The starting design was a nanobody (VHH) against a DUF2007 domain-containing protein from Bacteroidales bacterium CF.

Target sequence: MDKWITILTSAYPQDILIPRSNLEANGIHTFLKDEFYNSVINIYPTSNVKLQVPEEEYQAAAEILTAAGYEILPKK

Starting nanobody: QVQLQQSGGGLVQAGGSLRLSCAASGRTSSRYSVGWFRQAPGKEREFVGGITLIGSSTTYADSVRGRFTISRDDAKATVYLQMNSLKPEDTAVYYCATPGVGYKNLEGAPYSIWGQGTQVTVSS

A model of the two together, with the target as the first chain:
């Protein structure tokens, strides 16, 4: 199966939806991975939302998001 | 409800130093980018400086460059503003804020979450 590469992350899921919509509007496939974990000392779960794209689409996605001003994660 | 929790601040003599802290409270598991702003009474809120998410690059307004330093401690999900050589003109309420995702230009980023503000008063 194709490899998925994380291109952006956010601690706040609502802020990842705009760049995701931008990618999908340009024909880029996306997947949101939401990592939750519990801690015995925390009242709230912590989260780290990852916006992922297929490896073969990463370069195109990076160009789109860079033009929109985002600080993208390096490939891998 | 997610918020940025600020600490530090207070009254200091001109030439002195203070360190402000900005910690994510609630739902955060990783590093985040921060912009620092300040607002003096009767003035517009102005950008002071910030630190980017991926590269940890710092930028500063001209009025504070060389005196203020921004750093982060990822283990504590905390960003610091170290203020040295303070002047009476630095008196203001200081705010930290985050756009959630990383932006290359922090001064122009769309900040969605703001800290509660911390008073800094610099006496002559």
């Amino acid at each position: 199966m194709d490899k998925w590469i994380t291109i952006l992350t956010s601690a706040y899921p609502q802020d990842i939806l705009i760049p995701r919509s931008n990618l999908e509007a340009n024909g880029i496939h996306t997947f949101l991975k939401d990592e939750f974990y519990n801690s015995v000392i925390n009242i709230y779960p912590t989260s780290n939302v990852k916006l992922q794209v297929p490896e073969e689409e990463y370069q195109a996605a990076a160009e789109i998001l860079t033009a929109a001003g985002y600080e993208i994660l390096p490939k891998k | 409800q997610v918020q940025l929790q600020q600490s530090g601040g207070g009254l200091v003599q001109a030439g002195g130093s203070l360190r402000l802290s900005c910690a994510a409270s609630g739902r955060t598991s990783s590093r985040y980018s921060v912009g620092w702003f300040r607002q003096a009474p009767g003035k517009e809120r102005e950008f002071v400086g910030g630190i980017t998410l991926i590269g940890s690059s710092t930028t500063y307004a001209d009025s504070v460059r060389g005196r203020f330093t921004i750093s982060r401690d990822d283990a504590k999900a905390t960003v610091y503003l170290q203020m040295n050589s303070l002047k009476p003109e630095d008196t203001a309420v200081y705010y930290c804020a985050t756009p959630g995702v990383g932006y290359k230009n922090l001064e122009g980023a769309p900040y969605s979450i703001w800290g509660q503000g911390t008073q800094v008063t610099v006496s002559s």

Residues are numbered sequentially along each chain, without an antibody numbering scheme. All structures and binding outcomes described here were computed, not measured.

The nanobody bound through CDR2 and CDR3 in the model. The backbone of its Leu53, Ile54 and Gly55 hydrogen-bonded to target Glu71, while Gly102 and Lys104 paired with the target backbone at Glu71 and Gly69. Binder Val101, Tyr103, Ser112 and Ile113 covered a patch comprising target Ser10, Tyr12, Asp15 and Tyr70.

## Round 1: positions 55 and 104

The binder received threonine in place of both Gly55, whose backbone bonded to target Glu71, and Lys104, which contacted target Thr66, Gly69 and Glu71. Predicted affinity was higher, and this became the working design. Thr55 added a hydrogen bond to Glu71, and Thr104 traded the Thr66 bond for another to the Gly69 backbone. Either short hydroxyl side chain may have helped.

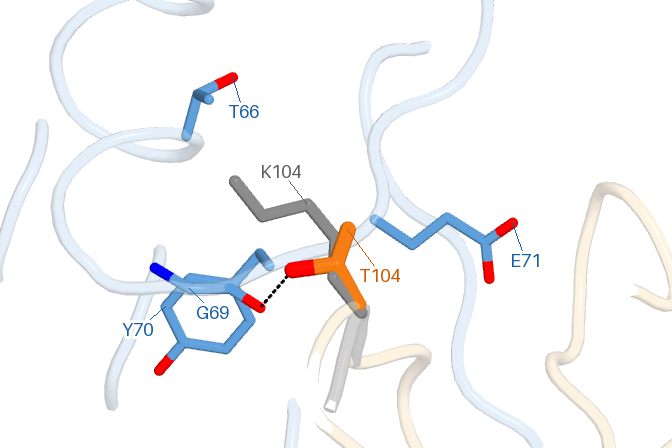
Threonine in place of Lys104 near target Thr66, Gly69, Tyr70 and Glu71, with the old side chain gray, the new orange and target residues blue. Dashes in these pictures mark polar contacts in a single prediction; the text follows the consensus of the predictions, so the two can differ.

## Round 2: positions 54 and 101

Serine in place of Ile54 came with alanine in place of Val101. The isoleucine had rested against target Glu71 and Leu73, the valine against Ser10, Asp15 and Tyr70. The variant was expected to be a much weaker binder and could not be placed reliably. Shrinking both residues probably removed needed nonpolar contact.

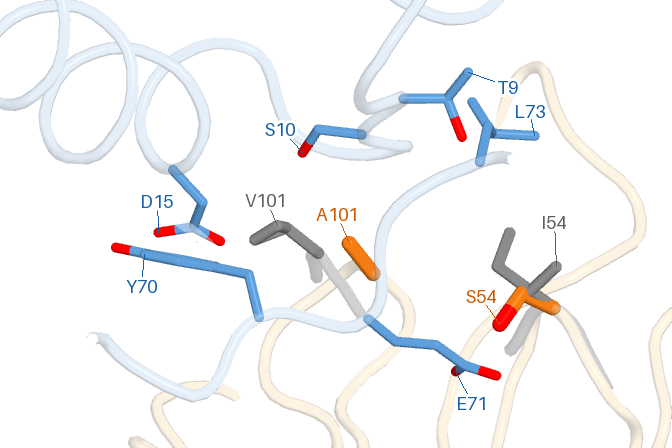
Serine and alanine in place of Ile54 and Val101, laid onto the earlier pose near target Ser10, Asp15, Tyr70, Glu71 and Leu73.

## Round 3: positions 55 and 101

The mutations were aspartate in place of Thr55, a hydrogen-bond partner of target Glu71, and isoleucine in place of Val101, which lay against target Ser10, Asp15 and Tyr70. The pair scored far below the working design, with an uncertain binding mode. Repulsion between Asp55 and Glu71 was plausible, though this round did not isolate it.

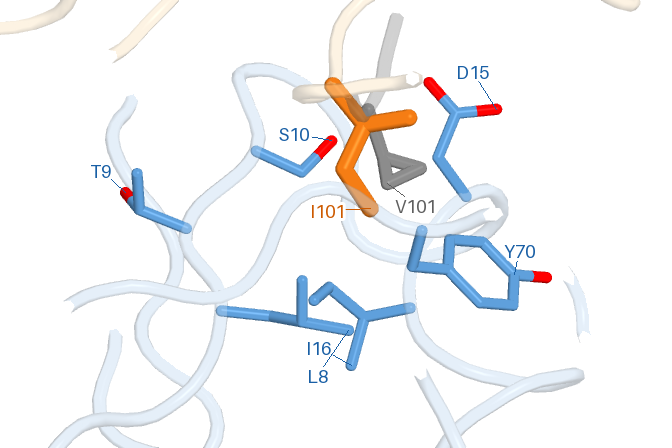
Isoleucine in place of Val101 near target Leu8, Ser10, Asp15, Ile16 and Tyr70.

## Round 4: positions 55 and 99

Asparagine in place of Thr55, which bonded to target Glu71, accompanied histidine in place of Pro99, which grazed target Asp15. Predicted affinity was essentially unchanged, and neither was kept. Asn55 retained only the backbone bond, while His99 met Asp15 and binder Gly100 gained bonds to target Ala11 and Asp15. Gains and losses may have cancelled.

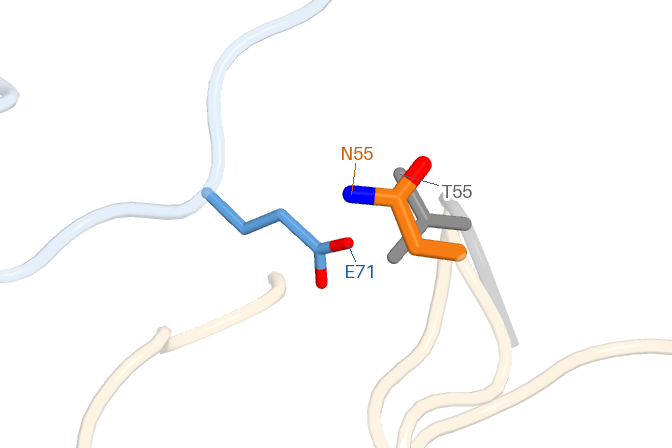
Asparagine in place of Thr55 beside target Glu71.

## Round 5: positions 54 and 55

This round tested threonine in place of Ile54, which contacted target Glu71 and Leu73, and isoleucine in place of Thr55, which bonded to Glu71. By the model, the variant was far less likely to bind, and no dependable pose emerged. The exchange may have mismatched both sites, putting a hydroxyl by Leu73 and a hydrocarbon by the carboxylate.

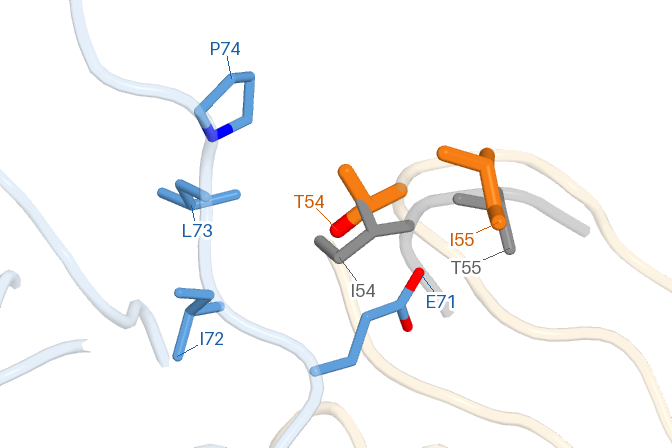
Threonine and isoleucine in place of Ile54 and Thr55 near target Glu71, Ile72, Leu73 and Pro74.

## Round 6: positions 29 and 54

Alanine in place of Ser29, which hydrogen-bonded to target Asn48, was paired with valine in place of Ile54, the neighbor of target Glu71 and Leu73. The combination was computed to be favorable and was carried forward. Ala29 made no lasting contact, Val54 preserved the isoleucine's contacts, and binder Val101 reached target Leu8. These small shifts did not clearly explain the gain.

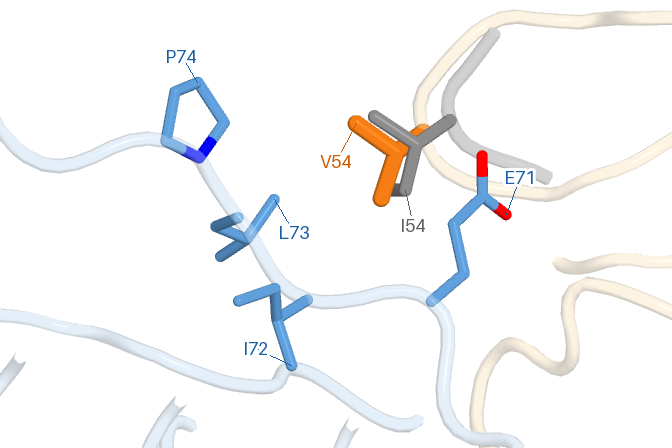
Valine in place of Ile54 near target Glu71, Ile72, Leu73 and Pro74.

## Round 7: positions 52 and 100

The binder took asparagine in place of Thr52, which bonded to target Glu71, and leucine in place of Gly100, whose backbone bonded to target Ser10 and Ala11. Predicted affinity was far lower, with no trustworthy pose. Leucine may have crowded the close backbone approach, or asparagine may have disturbed the Glu71 bond.

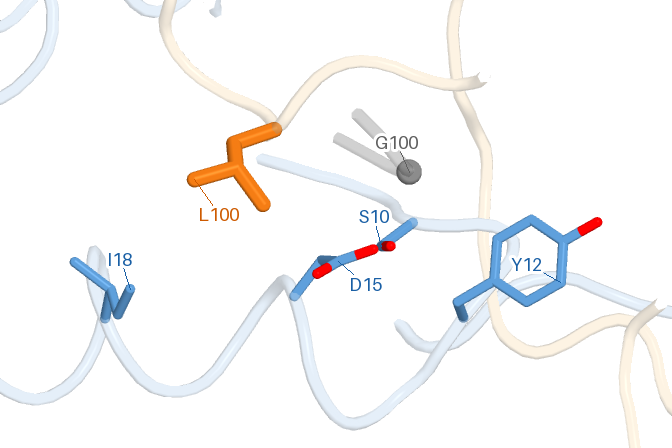
Leucine in place of Gly100, laid onto the earlier pose near target Ser10, Tyr12, Asp15 and Ile18.

## Round 8: position 26

Serine was tried in place of Gly26, a CDR1 residue that only brushed target Tyr44. It scored level with the working design and was not retained. The serine was equally peripheral, which probably left it little influence.

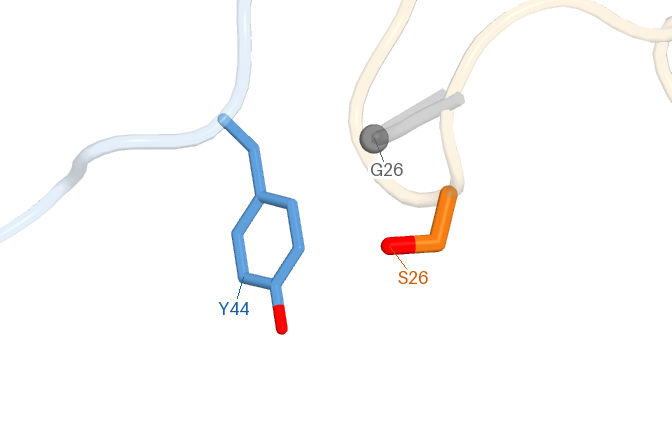
Serine in place of Gly26 near target Tyr44, with the old binder laid onto the new pose.

## Round 9: position 32

The mutation was isoleucine in place of Tyr32, which had no persistent target contact. The variant was about as likely to bind, by the model, and was set aside. Ile32 also stayed clear of the target. Binder Ser30 gained a bond to target Asn48 and Val101 shifted from Leu8 toward Ser10 and Asp15, apparently without net benefit.

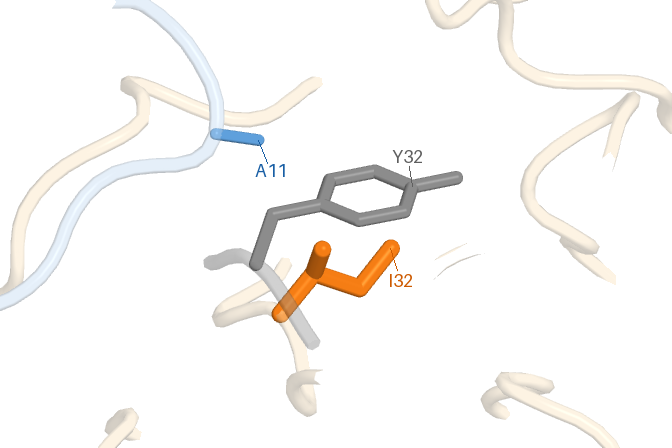
Isoleucine in place of Tyr32 near target Ala11.

## Round 10: positions 104 and 112

Aspartate in place of Thr104, which contacted target Gly69 and Glu71, was combined with isoleucine in place of Ser112, which bonded to target Asp15. This was computed to be strongly unfavorable, and the pose was unresolved. Asp104 could have repelled Glu71, and an isoleucine side chain could not donate a hydrogen bond to Asp15.

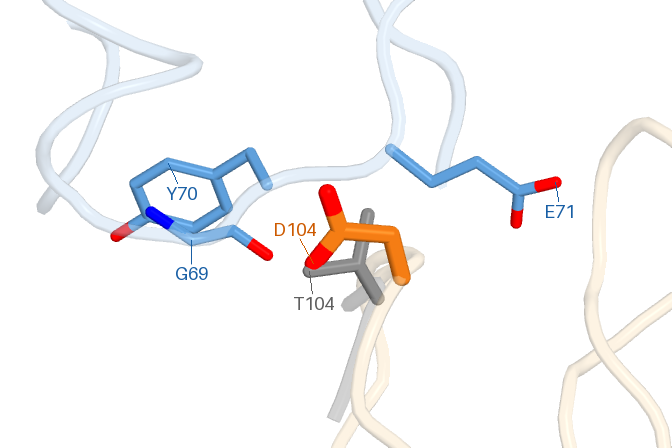
Aspartate in place of Thr104 near target Gly69, Tyr70 and Glu71.

## Round 11: positions 100 and 102

This round introduced serine in place of Gly100 and alanine in place of Gly102. Their backbones had bonded to target Ser10 and Ala11, and to Glu71, respectively. The variant scored above the working design and replaced it. Ser100 formed hydrogen bonds with Ser10, Ala11, Tyr12 and Asp15, and Ala102 kept its backbone pairing, although binder Ser112 lost its Asp15 bond. The new polar contacts, or a stiffer loop with fewer glycines, could account for the gain.

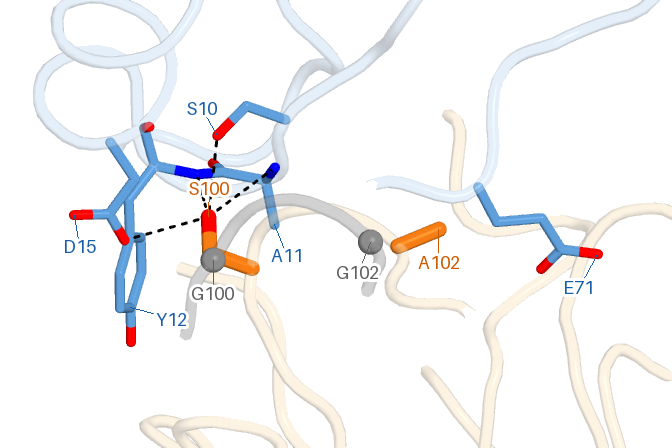
Serine and alanine in place of Gly100 and Gly102 near target Ser10, Ala11, Tyr12, Asp15 and Glu71.

## Round 12: position 112

Asparagine was put in place of Ser112, by now only marginally in contact with target Tyr12 and Asp15. The result was expected to be a stronger binder and became the working design. Asn112 lay against Tyr12 and restored the Asp15 hydrogen bond, while binder Ser100 gave up several bonds and settled against Ala11. The longer amide probably bridged a gap that serine no longer spanned.

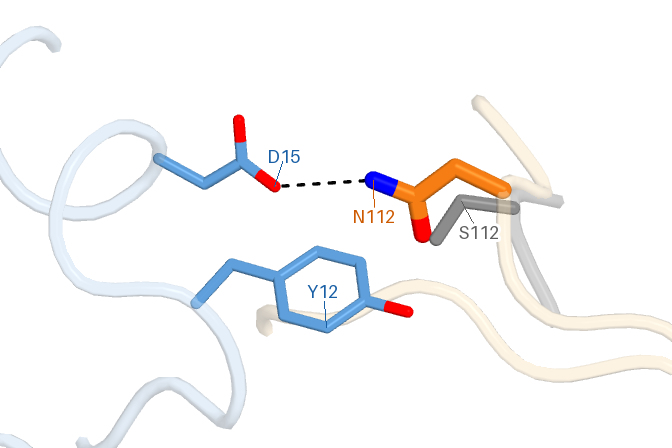
Asparagine in place of Ser112 beside target Tyr12 and Asp15.

## Round 13: positions 27 and 103

Serine in place of Arg27, which leaned on target Thr46, came with methionine in place of Tyr103, which lay against target Tyr70. Predicted affinity was lower. Ser27 scarcely reached Thr46, while Met103 contacted Gly69 and Tyr70. Losing either the long arginine or the aromatic ring may have been responsible.

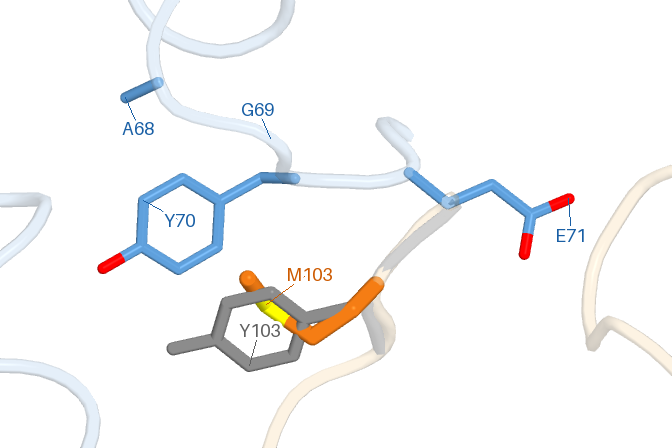
Methionine in place of Tyr103 near target Ala68, Gly69, Tyr70 and Glu71.

## Round 14: positions 26 and 112

The mutations were asparagine in place of Gly26, then clear of the target, and aspartate in place of Asn112, which contacted target Tyr12 and Asp15. The variant was less likely to bind, by the model. Asn26 skimmed target Thr46, which binder Arg27 ceased to contact. Asp112 still met Tyr12 but set a negative charge beside Asp15, the likelier cause.

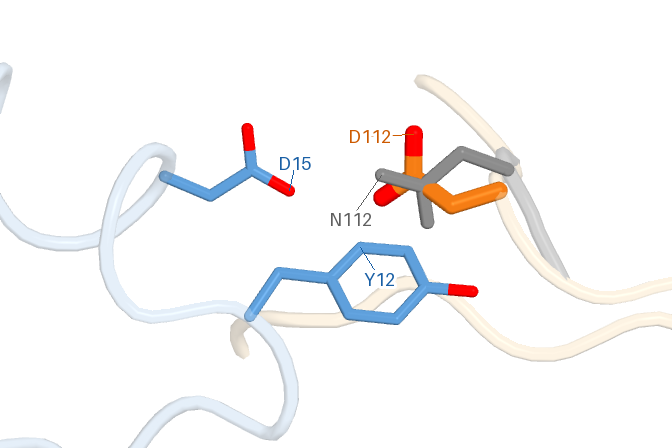
Aspartate in place of Asn112 beside target Tyr12 and Asp15.

## Round 15: positions 28 and 54

Leucine in place of Thr28, which had no stable target contact, accompanied phenylalanine in place of Val54, which touched target Glu71 and Leu73. The pair scored far below the working design. Leu28 hardly reached target Ala11. Phe54 extended to Ile72 and Pro74, but binder Thr52 lost its Glu71 bond, suggesting that the ring displaced CDR2.

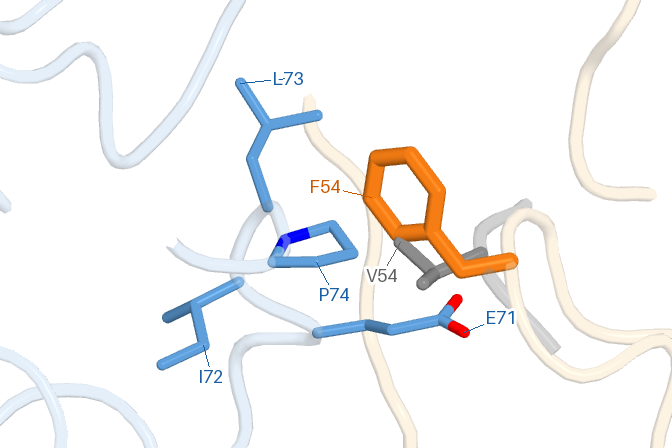
Phenylalanine in place of Val54 near target Glu71, Ile72, Leu73 and Pro74.

## Round 16: position 101

Isoleucine was tested alone in place of Val101, which contacted target Leu8, Ser10, Asp15 and Tyr70. It was computed to be roughly neutral, and valine stayed. Ile101 additionally reached Ile16 and Pro19, while binder Ser100 lost some contact with Ala11. This tolerance pointed to Asp55 as the liability in round 3, although the background differed.

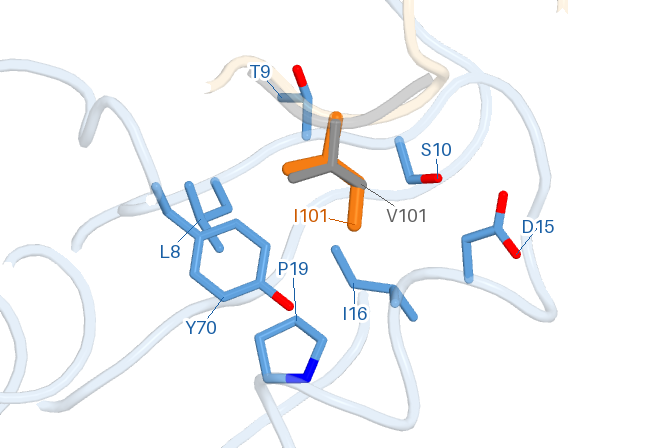
Isoleucine in place of Val101 near target Leu8, Ser10, Asp15, Ile16, Pro19 and Tyr70.

## Round 17: positions 54 and 55

The binder received tyrosine in place of Val54, which touched target Glu71 and Leu73, and arginine in place of Thr55, whose backbone bonded to Glu71. A much weaker binder was predicted. Arg55 formed no salt bridge with Glu71. Like phenylalanine, Tyr54 reached Ile72 and Pro74 while the Thr52 bond to Glu71 disappeared, again suggesting excess bulk.

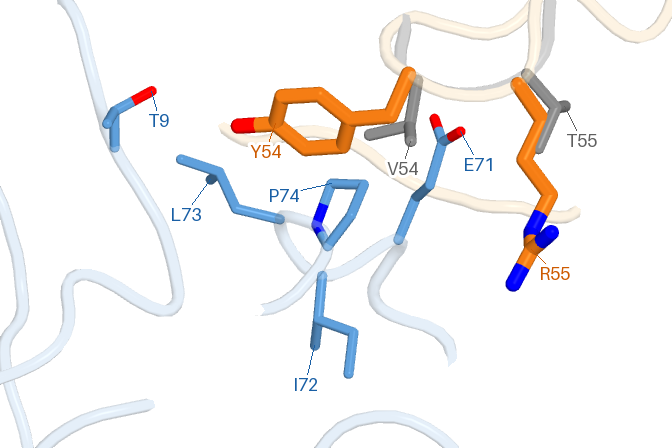
Tyrosine and arginine in place of Val54 and Thr55 near target Thr9, Glu71, Ile72, Leu73 and Pro74.

## The final design and the target's preferences

The best design came from round 12 and carried Ala29, Val54, Thr55, Ser100, Ala102, Thr104 and Asn112. Its predicted affinity was far higher than that of the start, and its interface was modelled with confidence.

Final nanobody: QVQLQQSGGGLVQAGGSLRLSCAASGRTASRYSVGWFRQAPGKEREFVGGITLVTSSTTYADSVRGRFTISRDDAKATVYLQMNSLKPEDTAVYYCATPSVAYTNLEGAPYNIWGQGTQVTVSS

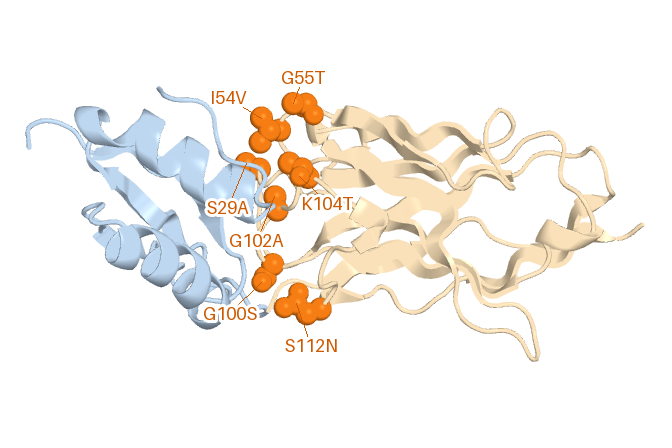
The final complex, with the target pale blue, the binder pale orange and the side chains that differ from the start as orange spheres.

The predictions favored a binder that surrounded target Glu71 with hydrogen bonds from Thr52 and the backbone of positions 53 to 55, and paired with the target backbone through positions 100, 102 and 104. Small, uncharged side chains suited these sites: threonine at 55 and 104, serine at 100 and alanine at 102. Branched aliphatic residues fitted at 54, against target Leu73, and at 101, against Leu8 and Tyr70, with Tyr103 alongside. At 112, a neutral hydrogen-bond donor long enough to reach target Asp15 was preferred.

The predictions disfavored designs with aspartate near Glu71 or Asp15, aromatic or small polar residues at 54, alanine at 101, or bulky hydrocarbons at 55, 100 or 112. These all came from paired mutations, so individual blame remained an inference. Additional contacts alone did not ensure higher predicted affinity.